A phenylalanine projecting from a helix, beside a hydrophobic stretch of β-sheet ringed by lysines and arginines, marked the site on the ribonuclease P protein component against which a 69-residue minibinder was varied. All structures and binding effects were computed rather than measured, and may be mistaken.

Target sequence: MSRDFNREKRLLTPRQFKAVFDSPSGKLPGRNVLLLVRENGLPHPRIGLVIGKKSVKLAVERNRIKRQLRETFRLHQMELTGWDIVVISRKGLADLDSPELARQFAKLWRRLSRTPPQAASNPEQGKPAHA

Starting binder sequence: SSFFSEEDKEIYREFVKDMRETEPDFRKIYDAHKAGDEAEVERLIEKAYEEDPDSEFPQFYQMLRALDQ

Backbone model:
């Protein structure tokens, strides 16, 4: 059962998502999507998907989009090391066919990879305002 | 505390509204959160995740939390 990419490389817990939504270190708009990203200090990236029913009404289309996101992420994952990534769908995303989705997502991953996270953590980053 | 741009807040509001309108079990989470019942929120999120590890309810809840900052 070779589905290990699905767990280690996924944001799964409320705590993992909380960090990205509360204190993203960057935002990267794409075509009909938005990425929220945060440095994670891990030797690999993690991805979480927010594909809303209002922006993508049909379940088959949500599954098609998720498949393209996961596949293109998997192909680029080594370039994305150190990022926790939340992908947020926007209106119109289902209007893109699968070749266009693949092209747009790959472009998005390459854009993110050009700004790799810092290897050494800055203790002041994400630190509360009080002790 | 962190500050969101108004554009960020509008995105989060759209998604939370969508989930309130389309997902009865998320409406329960929304209501518990607005009532300040954190234990009930945690219970409902844990239940959703145990029933479906791919549930997006944790993500939508974190958007909701971020709006309250």
């Amino acid at each position: 059962m070779s589905r290990d990419f699905n767990r280690e490389k996924r944001l799964l817990t409320p705590r993992q998502f909380k960090a990205v939504f509360d204190s993203p270190s960057g935002k990267l708009p794409g075509r009909n999507v938005l990425l929220l990203v945060r440095e994670n200090g891990l030797p690999h990236p993690r991805i979480g998907l927010v594909i809303g029913k209002k922006s993508v009404k049909l379940a088959v289309e949500r599954n098609r989009i998720k498949r393209q996101l996961r596949e293109t992420f998997r192909l680029h994952q080594m370039e994305l090391t150190g990022w926790d990534i939340v992908v947020i769908s926007r209106k119109g995303l289902a209007d893109l066919d699968s070749p266009e989705l693949a092209r747009q997502f790959a472009k998005l991953w390459r854009r993110l990879s050009r700004t790799p996270p810092q290897a050494a953590s800055n203790p002041e980053q994400g630190k509360p305002a009080h002790a | 505390s962190s500050f969101f741009s108004e554009e960020d807040k509008e995105i989060y509001r759209e998604f939370v509204k969508d989930m309130r309108e389309t997902e009865p079990d998320f409406r329960k989470i929304y209501d518990a959160h607005k009532a300040g019942d954190e234990a009930e929120v945690e219970r409902l999120i844990e239940k959703a995740y145990e029933e479906d590890p791919d549930s997006e309810f944790p993500q939508f809840y974190q958007m909701l939390r971020a709006l309250d900052q």

That phenylalanine, target Phe21, initially met binder Tyr12 from helix 1 and Gln59, Gln62 and Met63 from helix 4. Acidic binder residues paired with the surrounding basic rim. Each variant was built on and compared with the working design, the best binder up to that point, and its substitutions were carried forward only where stated.

In the I11L+Q62E variant, the predicted interaction with the target was preserved. Binder Ile11 had rested against target Arg90, whereas leucine only grazed Leu34, Ile88 and Arg90. Binder Glu62 kept the glutamine's contacts with target Phe17, Lys18 and Phe21 and added Pro14, consistent with the similar shapes of the two side chains.

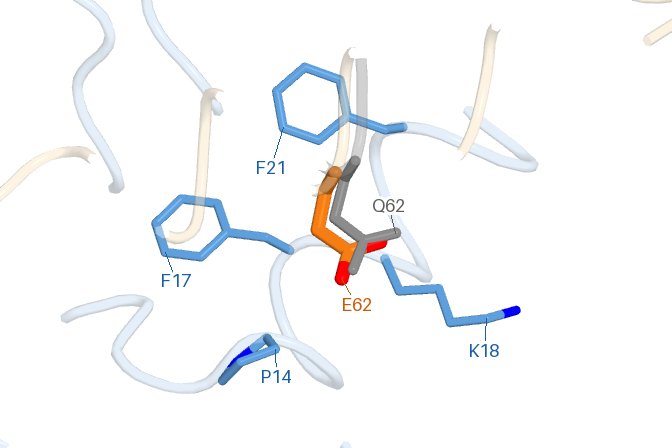
Q62E is shown with the old side chain in gray, the new one in orange, and target Pro14, Phe17, Lys18 and Phe21 in blue. These views use one predicted model apiece and draw its polar contacts as dashes; the text follows the consensus of the predictions, so the two can differ.

The P53Y+R65Q variant seemed, in the prediction, to bind far less strongly than the working design. Binder Pro53 had made no lasting target contact, and Arg65 had lain against the like-charged target Lys18. The variant could not be placed reliably, so contacts offered no explanation, although removing proline may have loosened the loop before helix 4.

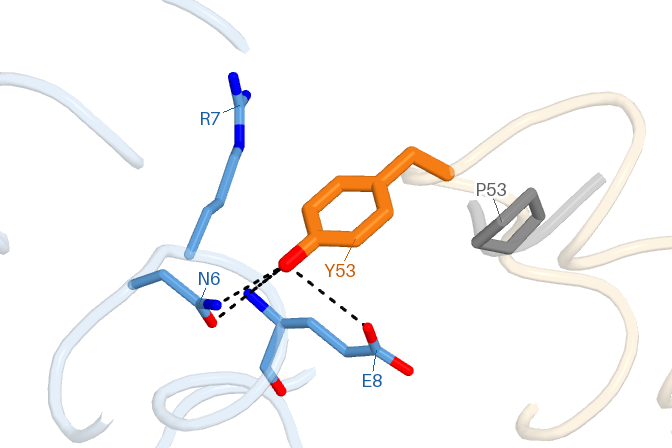
P53Y is shown with target Asn6, Arg7 and Glu8.

Owing to F4I+E56I, the modelled complex weakened greatly, and its arrangement became uncertain. Binder Phe4 had only brushed target Phe21 and Asp22, but Glu56, in helix 4, had touched target Val50, hydrogen-bonded to the Ile51 backbone and formed a salt bridge with Lys66. Isoleucine could supply neither polar interaction, a plausible cause that was not separated from F4I.

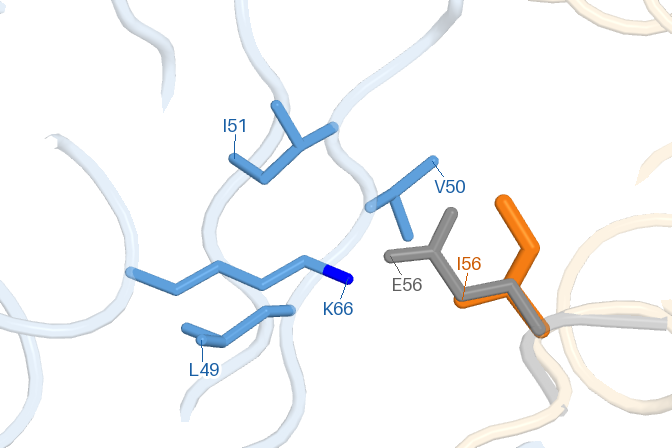
E56I is overlaid on the earlier design's pose, with target Leu49, Val50, Ile51 and Lys66.

E56D+Q62I rendered the binder much less potent in predicted binding. No dependable bound structure emerged. Aspartate retained the charge of binder Glu56 but may have been too short to reach both target Ile51 and Lys66, while branched Ile62 may have fitted poorly against target Phe17, Lys18 and Phe21.

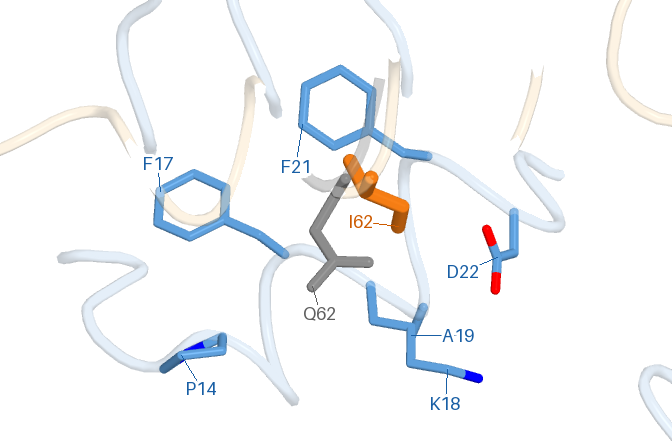
Q62I is overlaid on the earlier design's pose, with target residues including Phe17, Lys18 and Phe21.

When it came to F4Y+I11L, computed binding got much better. In the binder's N-terminal loop, Tyr4 replaced the phenylalanine's glancing contacts with a hydrogen bond to the target Phe21 backbone and packing against Leu36. Binder Leu11, like isoleucine, lay on target Arg90. Binder Phe3 also engaged target Lys27, while Tyr12 left target Phe21 and Leu36 for Ile88. The new hydroxyl probably helped anchor the loop, and both substitutions entered the working design.

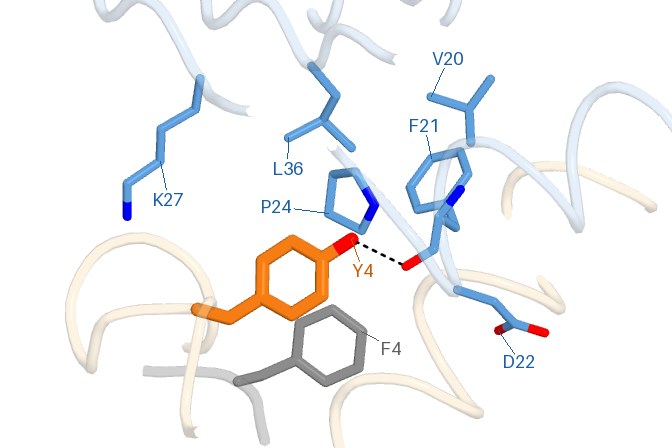
F4Y is shown with target residues including Phe21, Asp22 and Leu36.

The R65Y variant's predicted binding fell far short of the working design's. Binder Arg65 in helix 4, although close to target Lys18, had by now formed a salt bridge with target Asp22. Tyrosine merely leaned on Asp22, suggesting that the charge pair was worth more than relief from the neighbouring repulsion.

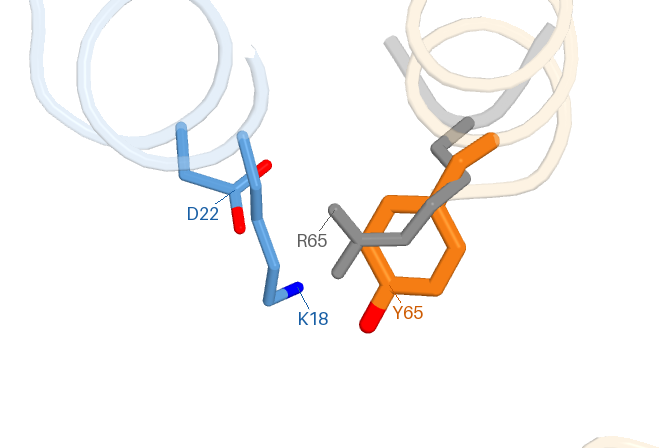
R65Y is shown with target Lys18 and Asp22.

In the P58Y variant, the modelled interaction was weakened. Binder Pro58, in helix 4, had sat against target Pro14, and tyrosine reached Lys18 as well. However, binder Ile45 and Tyr49 lost their respective contacts with target Pro14 and Thr13, as though the larger ring had pushed helix 3 away.

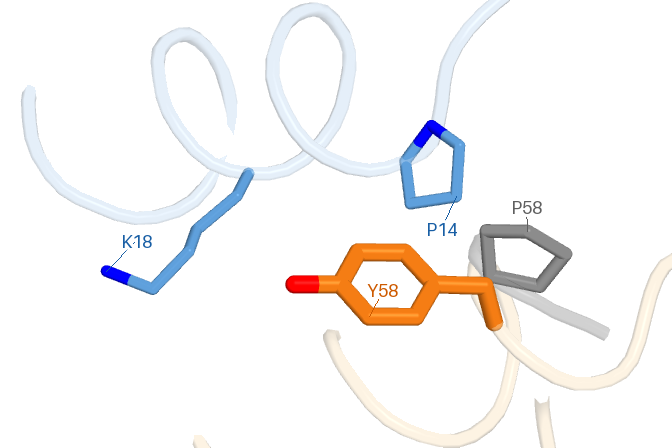
P58Y is shown with target Pro14 and Lys18.

The E14K+E46H variant appeared, by computation, to bind about as strongly as the working design. Binder position 14 had no persistent target partner with either charge, and position 46 only skimmed target Pro14 before and after. The salt bridge from binder Glu56 to target Lys66 disappeared without evident cost.

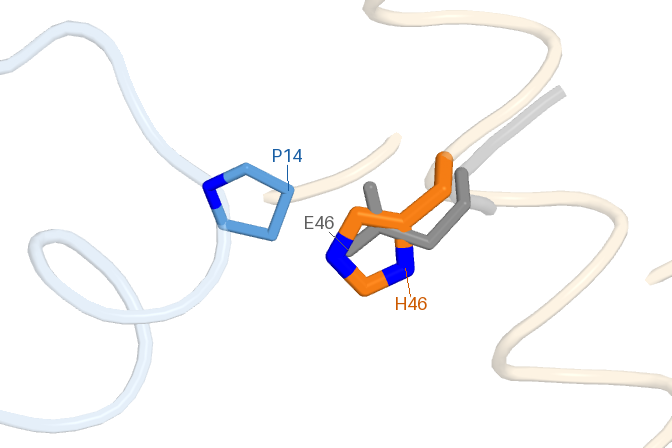
E46H is shown with target Pro14.

With E56I+Q62D, the predicted complex weakened sharply and no longer had a well-defined geometry. Isoleucine again removed the binder carboxylate that had engaged the target Ile51 backbone and Lys66, while Asp62 shortened a side chain that had covered target Lys18 and Phe21. The repeated losses implicated position 56, although it had not been changed alone.

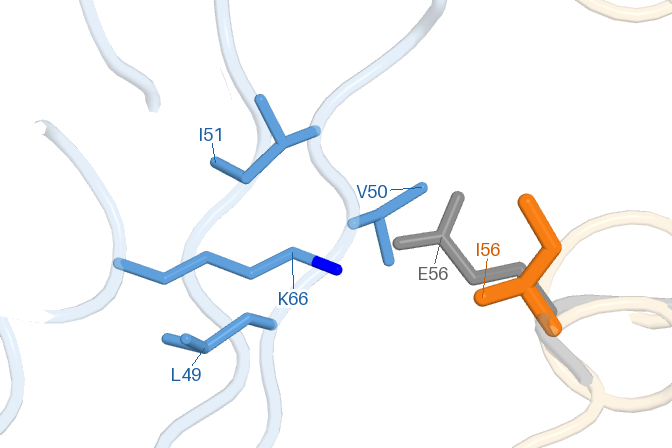
E56I is overlaid on the earlier design's pose, beside target Leu49, Val50, Ile51 and Lys66.

A66V made the binder more potent in predicted binding. Binder Ala66, in helix 4, had lacked a stable target contact, whereas valine reached target Phe21 and probably buried more of its ring. Among the accompanying shifts, binder Tyr12 regained target Phe21, and binder Phe3 gained target Leu36 but lost its hydrogen bond to Lys27. A66V was carried forward.

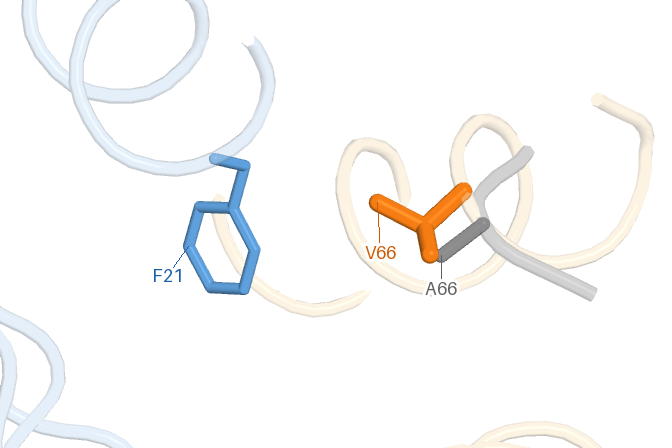
A66V is shown with target Phe21.

As for F3Y+Q62E, modelled binding got worse. Binder Tyr3 kept target Pro24, Gly26 and Lys27 and hydrogen-bonded to the Lys27 backbone, but lost Leu36. Binder Glu62 retained its packing while placing negative charge near target Asp22. Either change could have contributed, though Q62E had been tolerated in an earlier pairing.

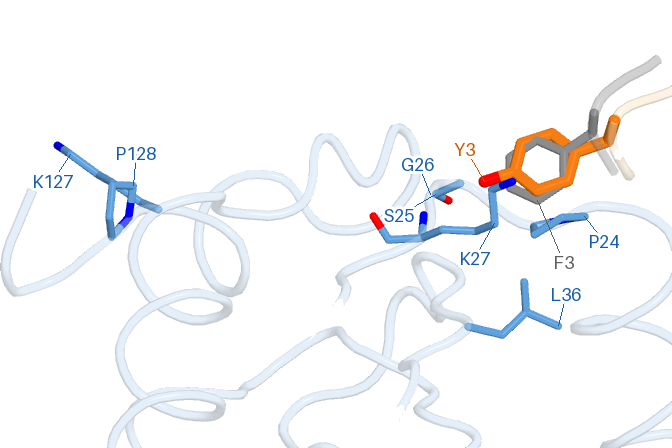
F3Y is shown with target residues including Pro24, Gly26, Lys27 and Leu36.

The F15H variant's computed binding paralleled that of the working design. Binder Phe15, in helix 1, had contacted target Gly52, Lys54, Ser55 and Ile88. Histidine instead met Val50 and hydrogen-bonded to the Ser89 backbone, while binder Leu11 settled against target Leu34, Ile88 and Arg90. Gains and losses apparently balanced, and the working design kept phenylalanine.

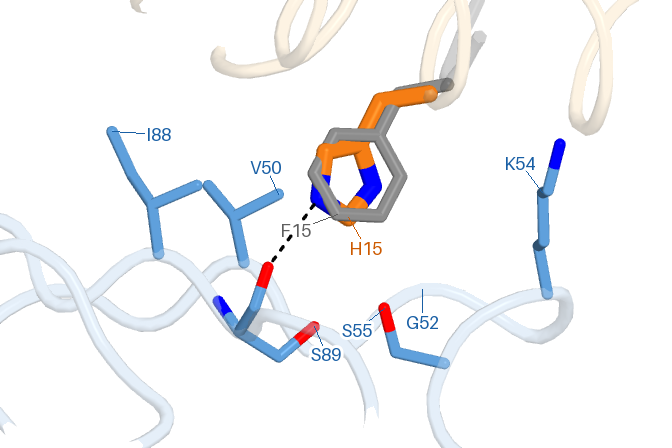
F15H is shown with target Val50, Gly52, Lys54, Ser55, Ile88 and Ser89.

In the E23M+E56N variant, the predicted interaction was weakened. Binder Met23 gave up a salt bridge to target Lys53. Binder Asn56 lost the glutamate's links to target Val50, the Ile51 backbone and Lys66, and only grazed Leu49 and Ile51. Removing two acids from opposite a basic surface probably hurt, but their shares were unresolved.

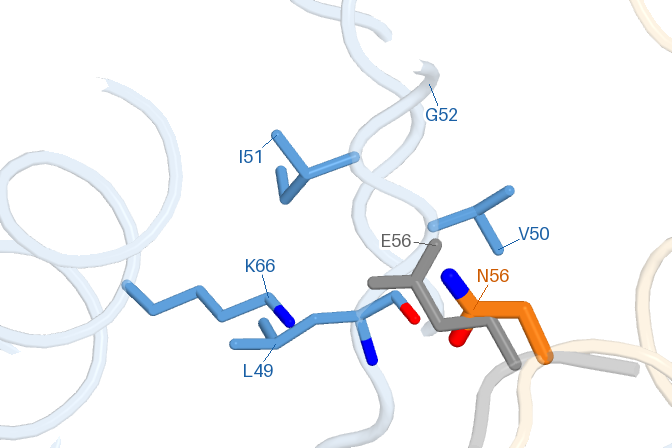
E56N is shown with target Leu49, Val50, Ile51, Gly52 and Lys66.

The Y4F variant seemed, as modelled, to bind far less strongly than the working design. Binder Phe4 still packed against target Leu36 and touched Phe21, but could not hydrogen-bond to the latter's backbone. Because only a hydroxyl had been removed, this result supported that bond as a major source of the earlier gain from F4Y+I11L.

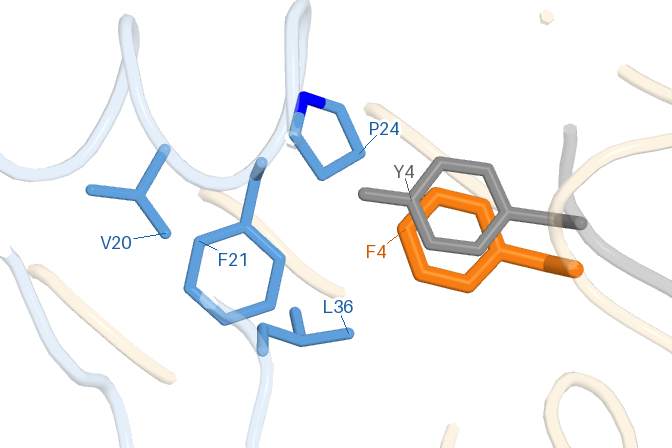
Y4F is shown with target Val20, Phe21, Pro24 and Leu36.

Owing to F15H+F60V, the predicted complex strengthened. Binder His15 again bonded to the target Ser89 backbone, now touching both Val50 and Ile88, and binder Leu11 again gained target Leu34, Ile88 and Arg90. In helix 4, Val60 scarcely reached target Val50, on which Phe60 had rested. Since F15H alone had been neutral, the smaller residue at position 60 may have helped by letting histidine seat better. Both substitutions were retained.

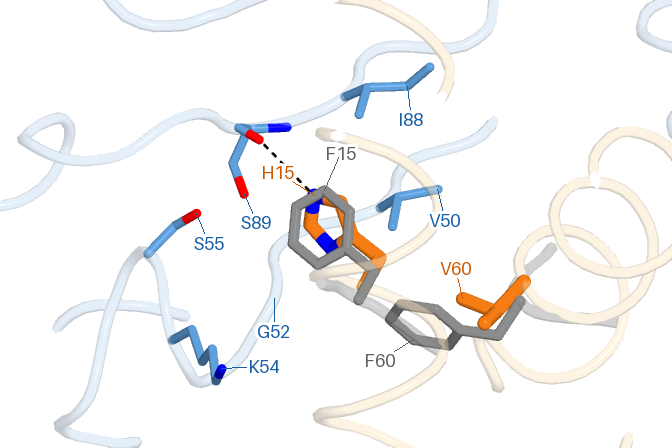
F15H+F60V is shown with target Val50, Gly52, Lys54, Ser55, Ile88 and Ser89.

H15Y rendered the binder less potent in computed binding. Tyrosine kept the histidine's partners and added hydrogen bonds to target Ser89 and the Val50 and Gly52 backbones. Yet binder Asp18 lost its hold on target Lys53, and binder Leu11 left target Leu34. The longer side chain may have gained its bonds at the expense of neighbours along helix 1.

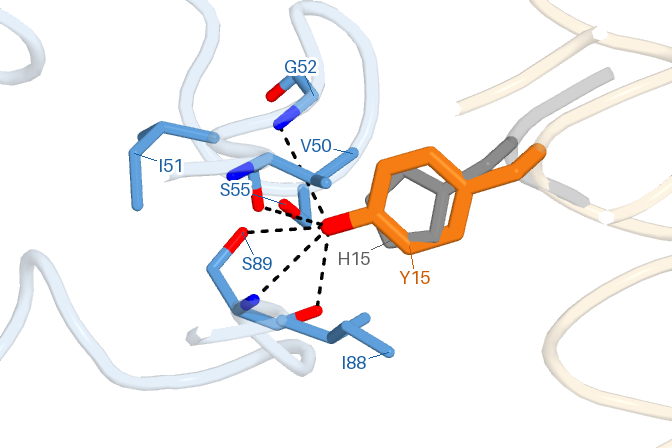
H15Y is shown with target residues including Val50, Gly52, Ile88 and Ser89.

In the case of S5T+P58Y, predicted binding got worse. Binder position 5 remained at the fringe of target Lys27, and Tyr58 contacted target Pro14 and Phe17 as proline had. As with P58Y alone, binder Ile45 and Tyr49 lost target Pro14 and Thr13, again suggesting crowding. Binder Glu56 also lost contact with target Leu49.

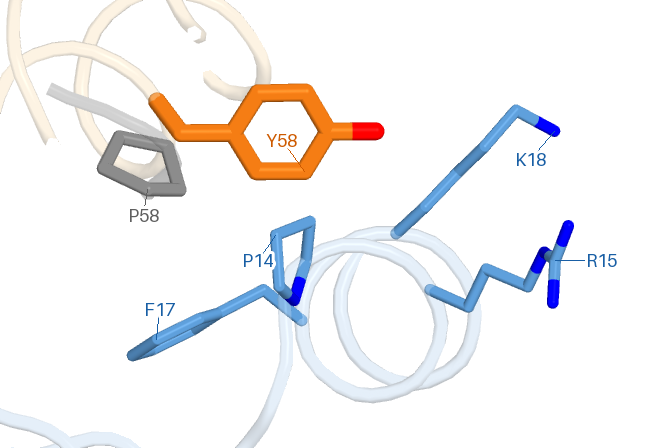
P58Y is shown with target Pro14, Arg15, Phe17 and Lys18.

The E23R variant's modelled binding matched that of the working design. A salt bridge between this binder loop residue and target Lys53 gave way to neighbouring positive charges. The contacts did not explain the tolerance, although solvent exposure may have softened both attraction and repulsion.

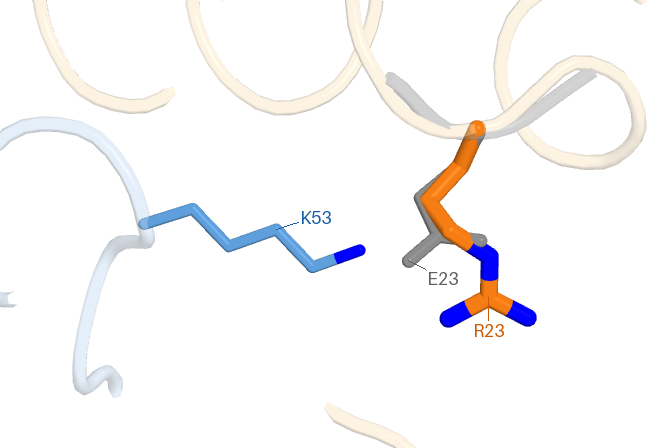
E23R is shown with target Lys53.

In the F3E variant, the predicted interaction was weakened. Binder Phe3 had spread across target Pro24, Gly26, Lys27 and Leu36, with its backbone hydrogen-bonded to Lys27. Glutamate made only marginal contact with that lysine, suggesting that complementary charge could not replace a broad nonpolar ring.

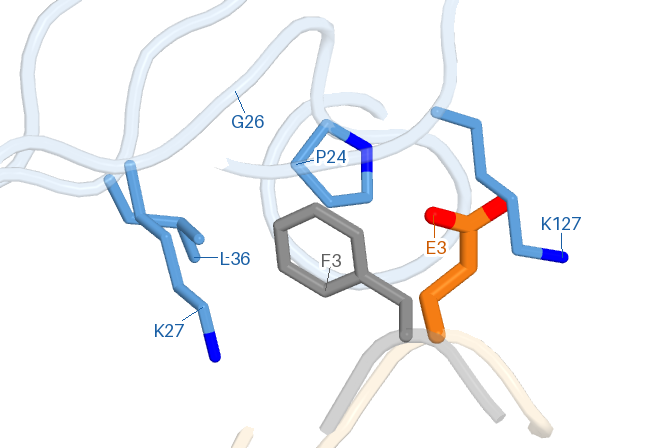
F3E is shown with target residues including Pro24, Gly26, Lys27 and Leu36.

The best design overall carried F4Y+I11L+F15H+F60V+A66V. It had a confidently modelled interface and was predicted to bind far better than the starting binder.

Final binder sequence: SSFYSEEDKELYREHVKDMRETEPDFRKIYDAHKAGDEAEVERLIEKAYEEDPDSEFPQVYQMLRVLDQ

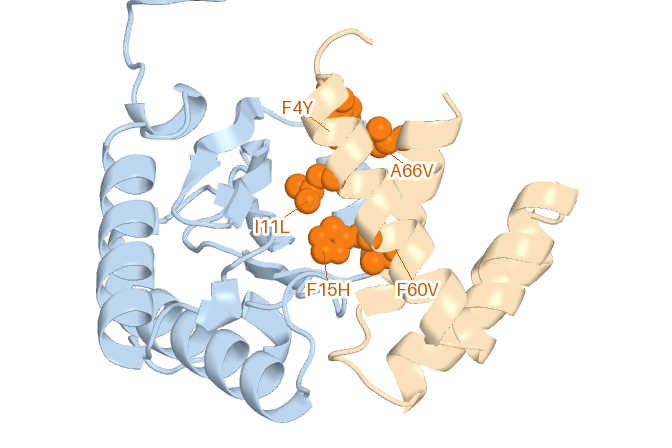
The whole final complex is shown with the target in pale blue, the binder in pale orange, and side chains differing from the start as orange spheres.

Taken together, the predictions favored a binder that enclosed target Phe21 and hydrogen-bonded to exposed target backbone. Binder Tyr12, Gln62, Met63 and a small hydrophobic Val66 surrounded the ring, while position 4 needed the tyrosine hydroxyl to reach its backbone. A nonpolar aromatic at binder position 3 suited the patch between target Pro24 and Leu36. Along the sheet, the preferred arrangement had binder Gln59 bonded to target Leu49, a full-length glutamate at position 56 facing target Ile51 and Lys66, and His15, combined with the smaller Val60, bonded to target Ser89. At the rim, arginine was favored at binder position 65 opposite target Asp22, whereas charge reversals at positions 14 and 23 were tolerated.

The predictions disfavored removing the hydroxyl of binder Tyr4, replacing Phe3 with an acid, and placing tyrosine at position 15, 58 or 65. Every variant that shortened or neutralized Glu56 also fared worse, though each carried a second substitution. Added local contacts brought no predicted benefit when a bulky side chain at position 15 or 58 cost neighbouring residues their own.